# Binding a strand edge of CheW with a minibinder

This site on the chemotaxis protein CheW, from Oscillospiraceae, poses a mixed chemical problem. An exposed β-strand offers backbone hydrogen bonds, aliphatic side chains lie beside it, and charged groups surround both. A binder has to cover the greasy surface without stranding polar groups it removes from water.

Target sequence: MSNYTKEENKDFVSAGGEVLLFTIDNVVYGIEIKYINEIIGIEQITVVPRVPDYIKGIINLRGKTVPIISVRRRFGQEEIPYDERTCIIVLEFENGEQAGIIVDRVREVTQAKPGEICSTPVNKNVNTNHYIKNIIENSEGIKLLLNCEKLVMEQ

Starting binder, 79 residues: DVRVTSTETIEELPDGRVRLTADLHYSFPSDDDGDTPYPRSVRSFSLTFRRRFADFYLKIFEKLVKYHERRAKRLLEAQ

In silico complex, binder last:
């Protein structure tokens, strides 16, 4: 625990926390639920010209313009056709900014326990490893916790 | 102790989807007034889904609400 911080949120590795699990190409990823503002099915996305290809465009969400990012494209993977199980997870950051991420399937919310969480090992897939904050491993398998800020905000 | 409560609403959209919304609020016991107009909102979030997936999304919604209630209470009491 950093000395007497006002916020009792401890480091994720030491304290654990709740994570929304989802898949991209059958690989299980997670994000901490503190970022989650909304989860919706795929909607029509308004294309915006002259942006990186991982930015699919924008949606209007109750009067707010929200940029939409394809996680597959952010990872350098090919898109797949969207279906009724494809989701947009709308994230909200501490500065109030929002972004939606497109994922193949939302799975569940689970509790990551301190003993299950470790640092990201060296990974041959540089693009994927760049966005991984931690690895969660237990009897149910491996889940790759994403760094939401890197996923959304880095160029 | 800080009291954190949520107002949860259910809305059916014209296209048949359902939206669950949670608005989290806080009050202090000395205020003794949960309807104070002061902006004591901590967080608002929602899930929008097709009705057939309601059981699935209700579980996620419940966990989101409980997490944010606990976090808000912890943060406010640390002040």
């Amino acid at each position: 625990m950093s000395n007497y911080t006002k916020e009792e949120n401890k480091d994720f590795v030491s304290a654990g926390g709740e994570v929304l699990l989802f898949t991209i190409d059958n690989v299980v990823y997670g994000i901490e639920i503190k970022y989650i503002n909304e989860i919706i099915g795929i909607e029509q996305i308004t294309v915006v010209p002259r942006v990186p290809d991982y930015i699919k465009g924008i949606i209007n969400l109750r009067g707010k313009t929200v940029p939409i990012i394809s996680v597959r494209r952010r990872f350098g993977q090919e898109e797949i056709p969207y279906d009724e199980r494809t989701c947009i997870i709308v994230l909200e950051f501490e500065n109030g900014e929002q972004a939606g991420i497109i994922v193949d399937r939302v799975r569940e919310v689970t509790q990551a326990k301190p003993g299950e969480i470790c640092s990201t090992p060296v990974n041959k897939n540089v693009n994927t490893n760049h966005y991984i904050k931690n690895i969660i491993e237990n009897s149910e398998g491996i889940k790759l916790l994403l760094n939401c800020e890197k996923l959304v905000m880095e160029q | 102790d800080v009291r954190v409560t949520s107002t949860e609403t259910i809305e059916e959209l014209p296209d048949g989807r359902v939206r669950l919304t949670a608005d989290l609020h806080y009050s202090f016991p000395s205020d003794d007034d949960g309807d104070t107009p002061y902006p004591r909102s901590v967080r608002s979030f929602s899930l929008t889904f097709r009705r057939r997936f309601a059981d699935f999304y209700l579980k996620i919604f419940e966990k989101l609400v409980k997490y944010h209630e606990r976090r808000a209470k912890r943060l406010l009491e640390a002040q």

The binder's third strand initially pairs with the target's Asn37 and Ile39, while its helix lies over the target's Ile33, Val106 and Val109. All structures and binding effects here are computed and would need confirming at the bench.

## 1. p.Tyr57Phe/p.Lys63Ile/p.Leu75His

This triple mutant is worth a look, because it is predicted to impair binding relative to the start. It has no reliable pose, so only the old helix contacts can guide us. Binder Tyr57 and Leu75 merely graze the target, whereas Lys63 packs against target Val109 and hydrogen-bonds to its backbone. Isoleucine cannot make that bond, a plausible cost.

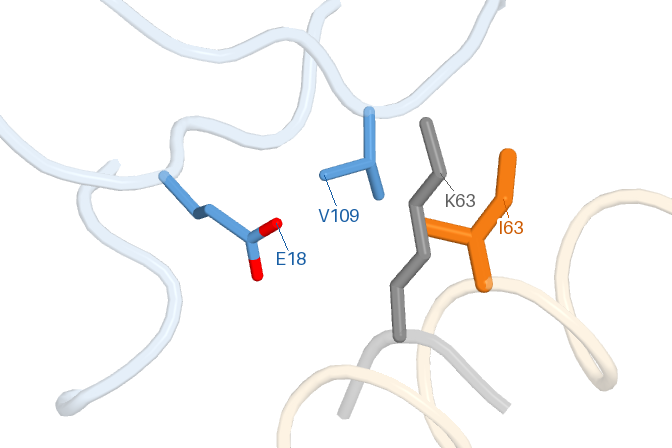
Binder p.Lys63Ile near target Glu18 and Val109, with the old side chain gray, the new one orange and target residues blue. Each close-up shows one of several predicted models, with close polar atoms joined by dashes; the text counts only contacts that most of the models share.

## 2. p.Arg43Lys/p.Ile60Tyr/p.Arg71Leu

Per the model, these mutations probably impair recognition of the target. Again the pose is uncertain. In the starting binder, strand residue Arg43 hydrogen-bonds to the target's Ile36 backbone, and helix residue Arg71 pairs with target Glu7. Leucine forfeits that salt bridge, and tyrosine may crowd the target's Leu20, Ile39, Val106 and Val109, which Ile60 only brushes.

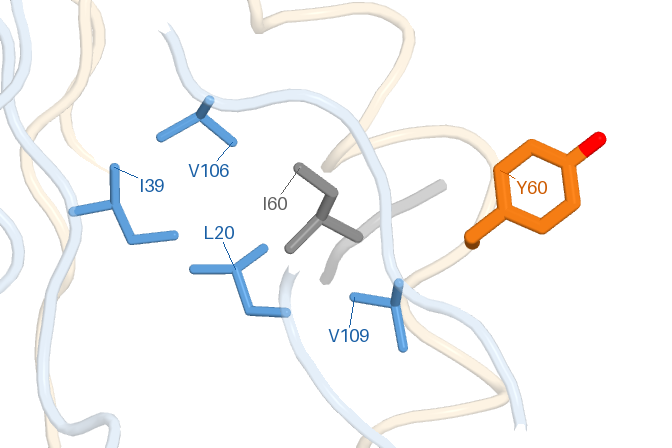
Binder p.Ile60Tyr, laid onto the earlier design's pose, with target Leu20, Ile39, Val106 and Val109.

## 3. p.Phe45Asp/p.Tyr57Val

If this pair is introduced, binding is expected to weaken. No dependable complex emerges. Binder Phe45, on the pairing strand, rests against target Asn37; aspartate is a poor strand former and brings negative charge near target Glu38. Valine also removes bulk from the helix, and either change could be responsible.

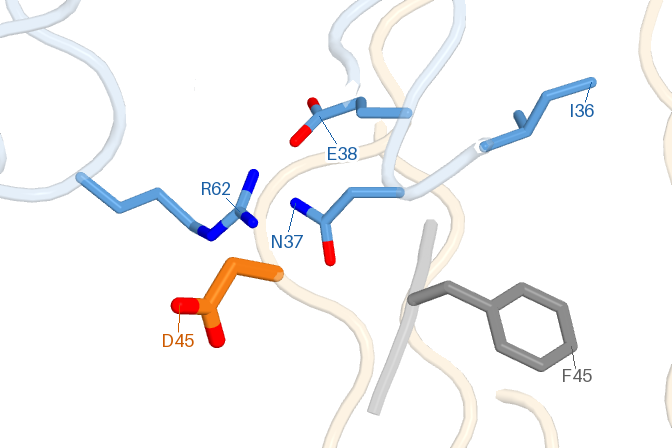
Binder p.Phe45Asp, laid onto the earlier design's pose, with target Ile36, Asn37, Glu38 and Arg62.

## 4. p.Ser41Glu/p.Phe45Ile/p.Ser46Ala

This combination greatly strengthens predicted binding and becomes the best design so far. Binder Ile45 still packs on target Asn37. Ala46 gives up serine's hydrogen bond to target Glu38 but keeps the packing and backbone pairing, while loop residue 41 makes no lasting contact before or after.

Binder Arg43 switches from the target's Ile36 backbone to Asn37, and binder His68 now bonds to that backbone. β-branched isoleucine may steady the strand, but the three mutations cannot be credited separately.

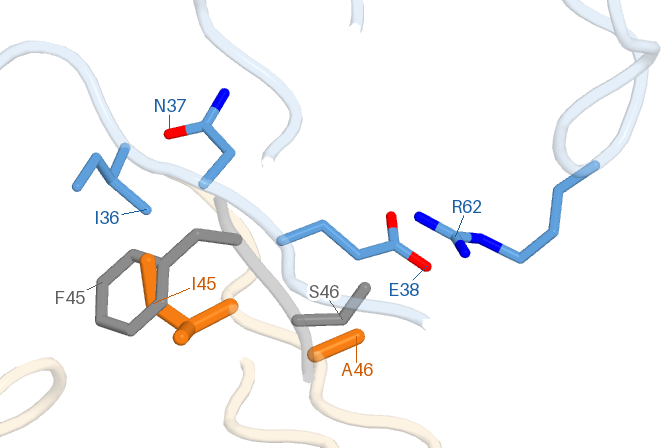
Binder p.Ser46Ala/p.Phe45Ile with target Ile36, Asn37, Glu38 and Arg62.

## 5. p.Leu64Phe/p.Tyr67Ile

I'd call this pair a heavy loser for predicted binding. On the helix, Phe64 adds target Leu20 and Val109 to leucine's partners, Ile33 and Ile36, while Ile67 loses tyrosine's contact with target Lys34. Binder Lys63 and His68 also lose their hydrogen bonds to the target backbone. I suspect the altered packing unseats the helix, costing more than the extra hydrophobic contact repays.

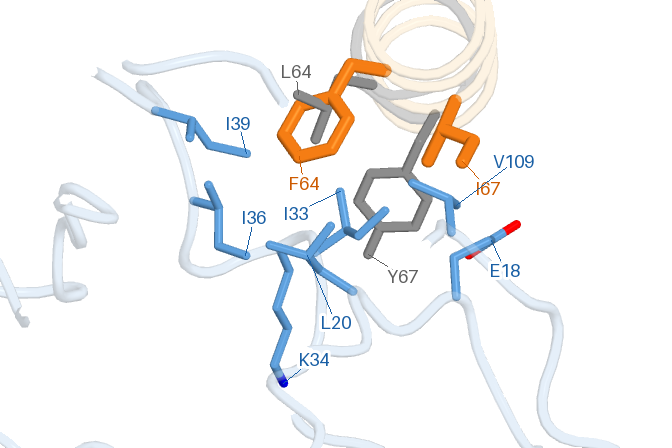
Binder p.Leu64Phe/p.Tyr67Ile with target Glu18, Leu20, Ile33, Lys34, Ile36, Ile39 and Val109.

## 6. p.Arg52Lys/p.Phe53Asn

For this mutant, the computed change in binding is a large decrease. Both positions sit in the loop before the helix. Binder Lys52 preserves the salt bridge to target Glu84, but Asn53 abandons the packing that phenylalanine makes on target Glu84 and Arg85. Losing a ring that covers their aliphatic stems seems the likelier cause.

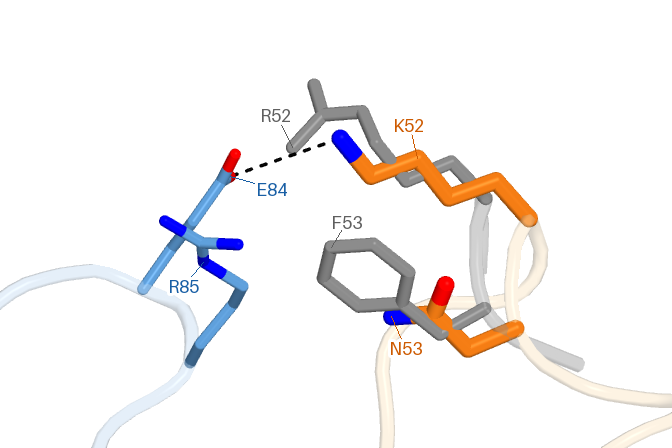
Binder p.Arg52Lys/p.Phe53Asn with target Glu84 and Arg85.

## 7. p.Leu47Pro/p.Phe56Tyr/p.Tyr57Phe

These mutations deserve a look, because they sharply impair modelled binding. The pose shifts, binder Pro47 largely loses leucine's packing on target Ile39, and neighbouring Ala46 no longer pairs with the target strand. Proline lacks an amide hydrogen and distorts strands, making it my main suspect. New helix contacts do not compensate: Tyr56 bonds to the target backbone at Val106 and Arg107, and Phe57 packs on target Cys87.

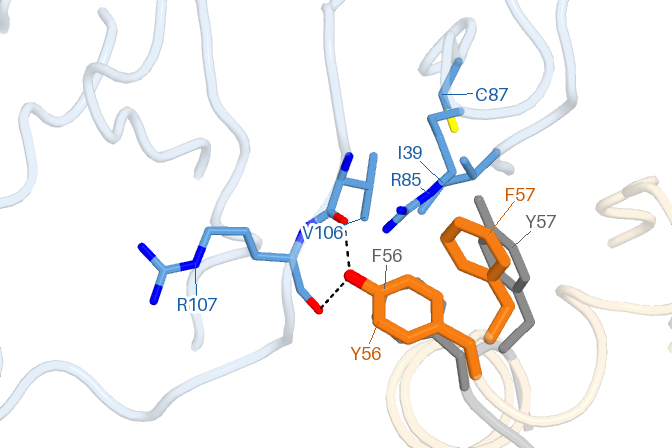
Binder p.Phe56Tyr/p.Tyr57Phe with target Ile39, Arg85, Cys87, Val106 and Arg107.

## 8. p.Tyr67Lys/p.Arg74Asp

According to the model, this pair probably damages recognition severely. The mutant cannot be placed reliably. In the best design so far, binder Tyr67 lies against target Glu18, Ile33 and Lys34, while Arg74, further along the helix, has no stable partner. Lysine removes a flat packing surface and may be repelled by target Lys34, though the charge reversal at 74 could contribute.

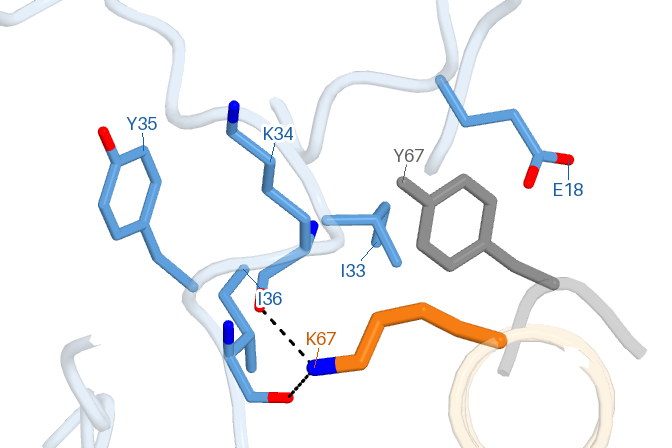
Binder p.Tyr67Lys with target Glu18, Ile33, Lys34, Tyr35 and Ile36.

## 9. p.Leu64Phe/p.Tyr67Leu/p.Arg71Tyr

With these three helix mutations, binding is expected to weaken greatly. There is no trustworthy pose to inspect. As in mutant 5, the binder gains bulk over target Ile33 and Ile36 and loses the ring at 67. It also gives up Arg71, which pairs with target Glu7 and leans on Lys34. Greasier side chains may simply fit this partly charged patch badly.

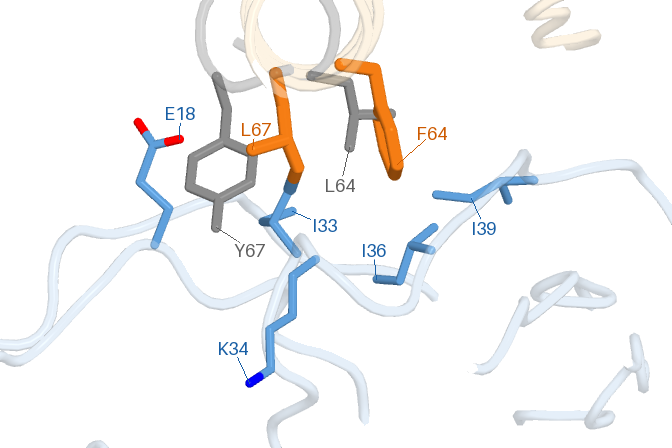
Binder p.Leu64Phe/p.Tyr67Leu with target Glu18, Ile33, Lys34, Ile36 and Ile39.

## 10. p.Ala46Glu/p.Arg70Gln

This double mutation greatly weakens predicted binding. The pose is unresolved, but the old contacts suggest two electrostatic costs. Binder Ala46 packs on target Glu38, so glutamate there would bring like charges together on the paired strands. On the helix, neutral glutamine cannot replace Arg70's salt bridge to target Glu18.

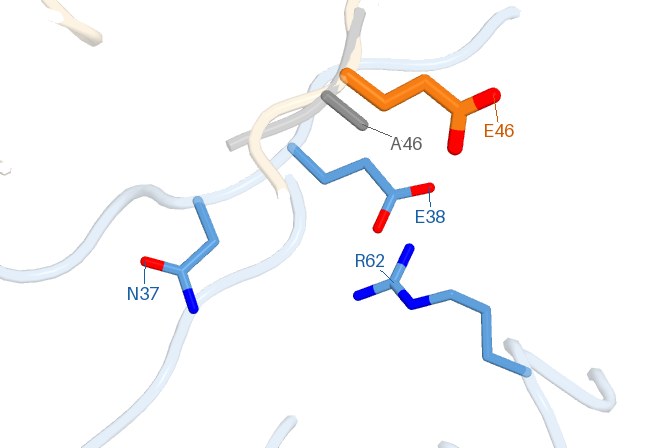
Binder p.Ala46Glu with target Asn37, Glu38 and Arg62.

## 11. p.Arg43Lys/p.Tyr67His

I'd call this pair a winner for predicted binding, and it becomes the best design so far. Binder Lys43 keeps the hydrogen bond to target Asn37 and adds a salt bridge to Glu92. His67 lets go of target Lys34 but still packs on Glu18 and Ile33, and now hydrogen-bonds to Glu18; binder His68 also settles against Ile33.

Unlike isoleucine, leucine or lysine, histidine offers both a flat ring and a donor, which may suit this spot. Its share of the gain is not isolated.

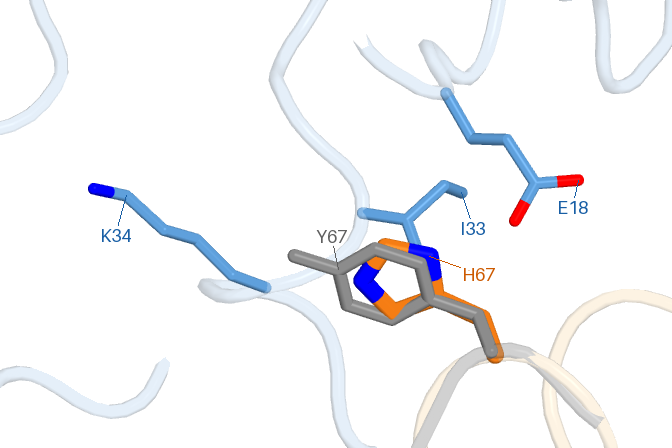
Binder p.Tyr67His with target Glu18, Ile33 and Lys34.

## 12. p.Ala46Tyr/p.Arg70Lys/p.Arg71Gln

Here the computed change in binding is a decrease. Binder Tyr46 keeps the strand pairing and reaches target Arg62, and Thr48 gains a backbone bond to target Gly41. On the helix, however, Lys70 loses target Glu18 and Gln71 loses Lys34; binder Lys43 also parts from target Glu92. Keeping a positive charge at 70 does not preserve the bridge, perhaps because it needs arginine's reach.

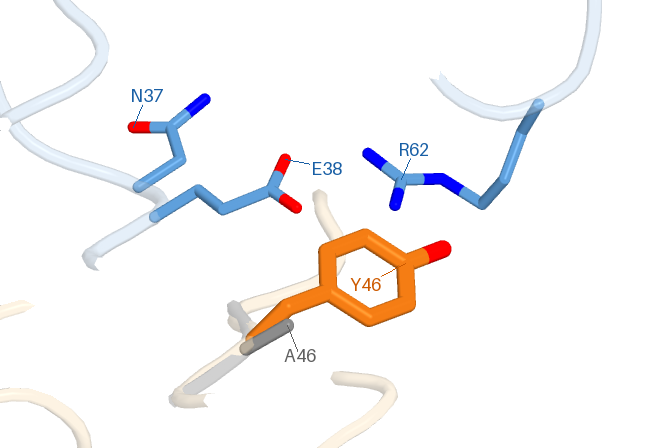
Binder p.Ala46Tyr with target Asn37, Glu38 and Arg62.

## 13. p.Thr48Ile/p.Leu75Thr

This pair merits a look, because it strongly impairs predicted binding. Binder Ile48 retains threonine's contacts with target Ile39 and Ile40 and adds a backbone bond to Gly41. Near the helix end, Thr75 touches target Thr5 where leucine touched Glu8. Binder Ile45 and His68 lose packing on target Asn37 and Ile33, respectively, but these modest changes do not really explain so large a drop.

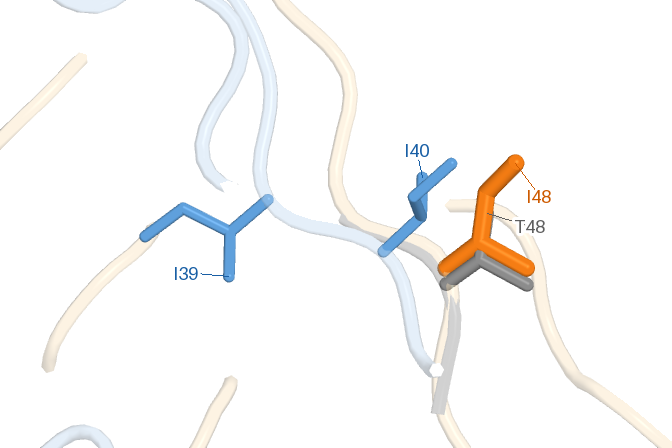
Binder p.Thr48Ile with target Ile39 and Ile40.

## 14. p.Ala54Arg/p.Tyr57Phe

Per the model, these helix mutations probably enhance recognition, making this the best design so far. Binder residue 54 has no steady partner either way. Phe57 brushes target Ile39 and Val106 as well as Cys87, which tyrosine already grazed. Binder Thr48 gains the backbone bond to target Gly41, while Lys43 loses its bridge to Glu92.

Shedding a hydroxyl may suit these nonpolar neighbours, but the contacts are light, and Phe57 did not rescue mutants 1 or 7.

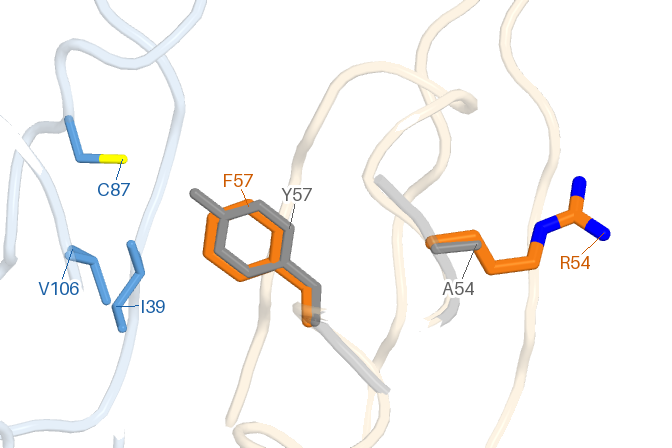
Binder p.Tyr57Phe/p.Ala54Arg with target Ile39, Cys87 and Val106.

## 15. p.Ser27Ala/p.Phe28Ala

If these two alanines go in, binding is expected to stay about the same. The positions, at the end of the binder's second strand and in the following loop, make no sustained target contact before or after. That presumably explains the tolerance, and the mutations are not kept.

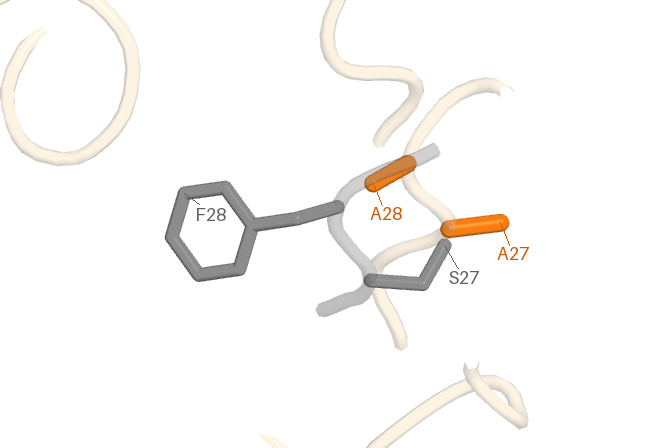
Binder p.Ser27Ala/p.Phe28Ala, with no target residue close enough to draw.

## 16. p.Arg52Lys/p.Phe53Asp/p.Lys63Arg

This combination greatly weakens modelled binding. Binder Lys52 now only skims target Glu84, and Asp53 loses the ring's packing on Glu84 and Arg85 while bringing an acid near that glutamate. Binder Arg63 trades the backbone bond to target Val109 for a salt bridge to Glu18. Lys43 regains target Glu92, and Thr48 loses target Gly41. Together with mutant 6, this points to the loop.

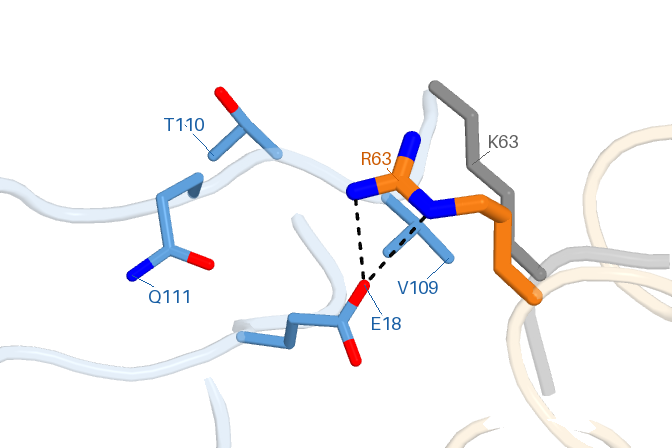
Binder p.Lys63Arg with target Glu18, Val109, Thr110 and Gln111.

## 17. p.Asp35Ser/p.Lys63Arg

I'd call this pair neutral for predicted binding, and it is not carried forward. Binder loop residue 35 has no regular target contact in either form. Arg63 keeps both the packing and the backbone bond at target Val109, and adds a bridge to Glu18 without evident benefit. Since arginine is tolerated here, the loop mutations probably account for the loss in mutant 16.

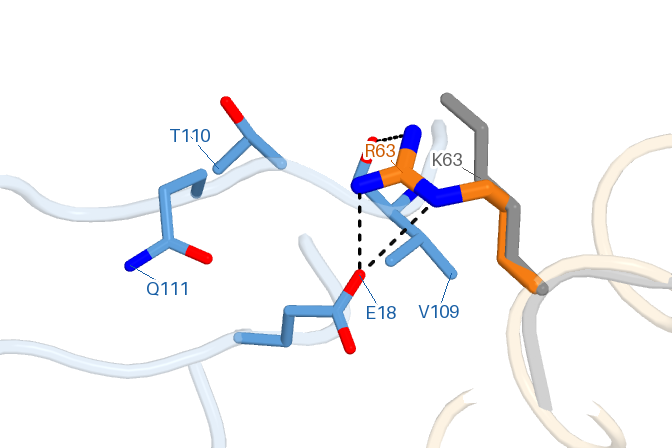
Binder p.Lys63Arg with target Glu18, Val109, Thr110 and Gln111.

## 18. p.Lys63Ile/p.Arg70Tyr

The computed change in binding for this pair is a large decrease. Binder Ile63 still packs on target Val109 but cannot hydrogen-bond to it, and Tyr70 loses target Glu18. Between them, binder His67 stops packing on Glu18 and His68 releases target Ile33. Binder Lys43 and Leu64 gain contacts with target Glu92 and Ile36, but losing two polar anchors apparently matters more.

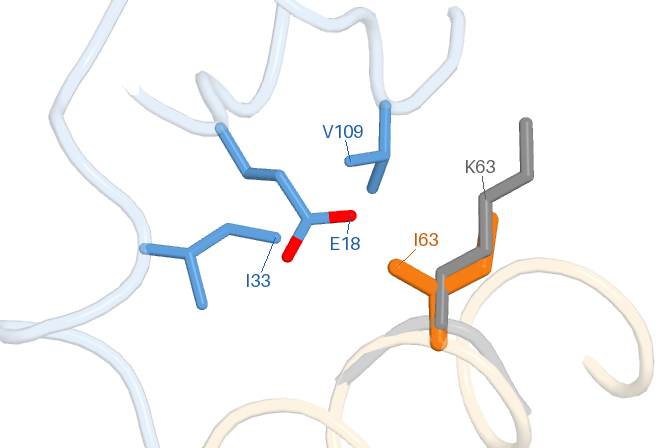
Binder p.Lys63Ile with target Glu18, Ile33 and Val109.

## What this target asks of a binder

The best design overall is mutant 14, carrying p.Ser41Glu/p.Arg43Lys/p.Phe45Ile/p.Ser46Ala/p.Ala54Arg/p.Tyr57Phe/p.Tyr67His. It has a confidently modelled interface and is predicted to bind far better than the start.

Final sequence: DVRVTSTETIEELPDGRVRLTADLHYSFPSDDDGDTPYPREVKSIALTFRRRFRDFFLKIFEKLVKHHERRAKRLLEAQ

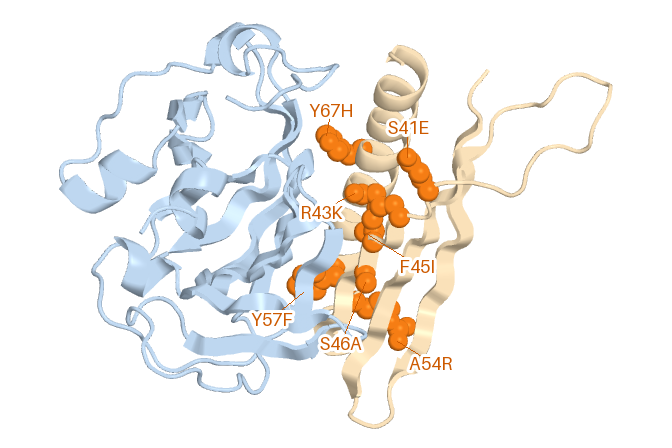
The final complex, with the target pale blue, the binder pale orange and side chains that differ from the start as orange spheres.

The predictions favor an unbroken binder strand whose Ala46 and Thr48 backbones pair with target Asn37, Ile39 and Gly41. They favor a small, uncharged side chain at 46, leucine at 47 against target Ile39, and a donor at 43 for target Asn37. In the binder loop, Arg52 and an aromatic ring at 53 hold target Glu84 and Arg85.

Along the helix, they favor hydrophobic Phe56, Ile60 and Leu64 over the target's Val106 to Glu108 stretch and Ile33, bordered by polar anchors. These are lysine or arginine at 63 for the target's Val109 backbone, His67 and Arg70 for target Glu18, and His68 for the target's Ile33 and Ile36 backbone. Binder Arg71 adds packing on target Lys34.

Because mutations always came in groups, the warnings are inferences. The predictions argue against proline or acids in the pairing strand, small polar residues at 53, extra bulk at 60 or 64, aliphatic residues at 63 or 67, and replacing Arg70.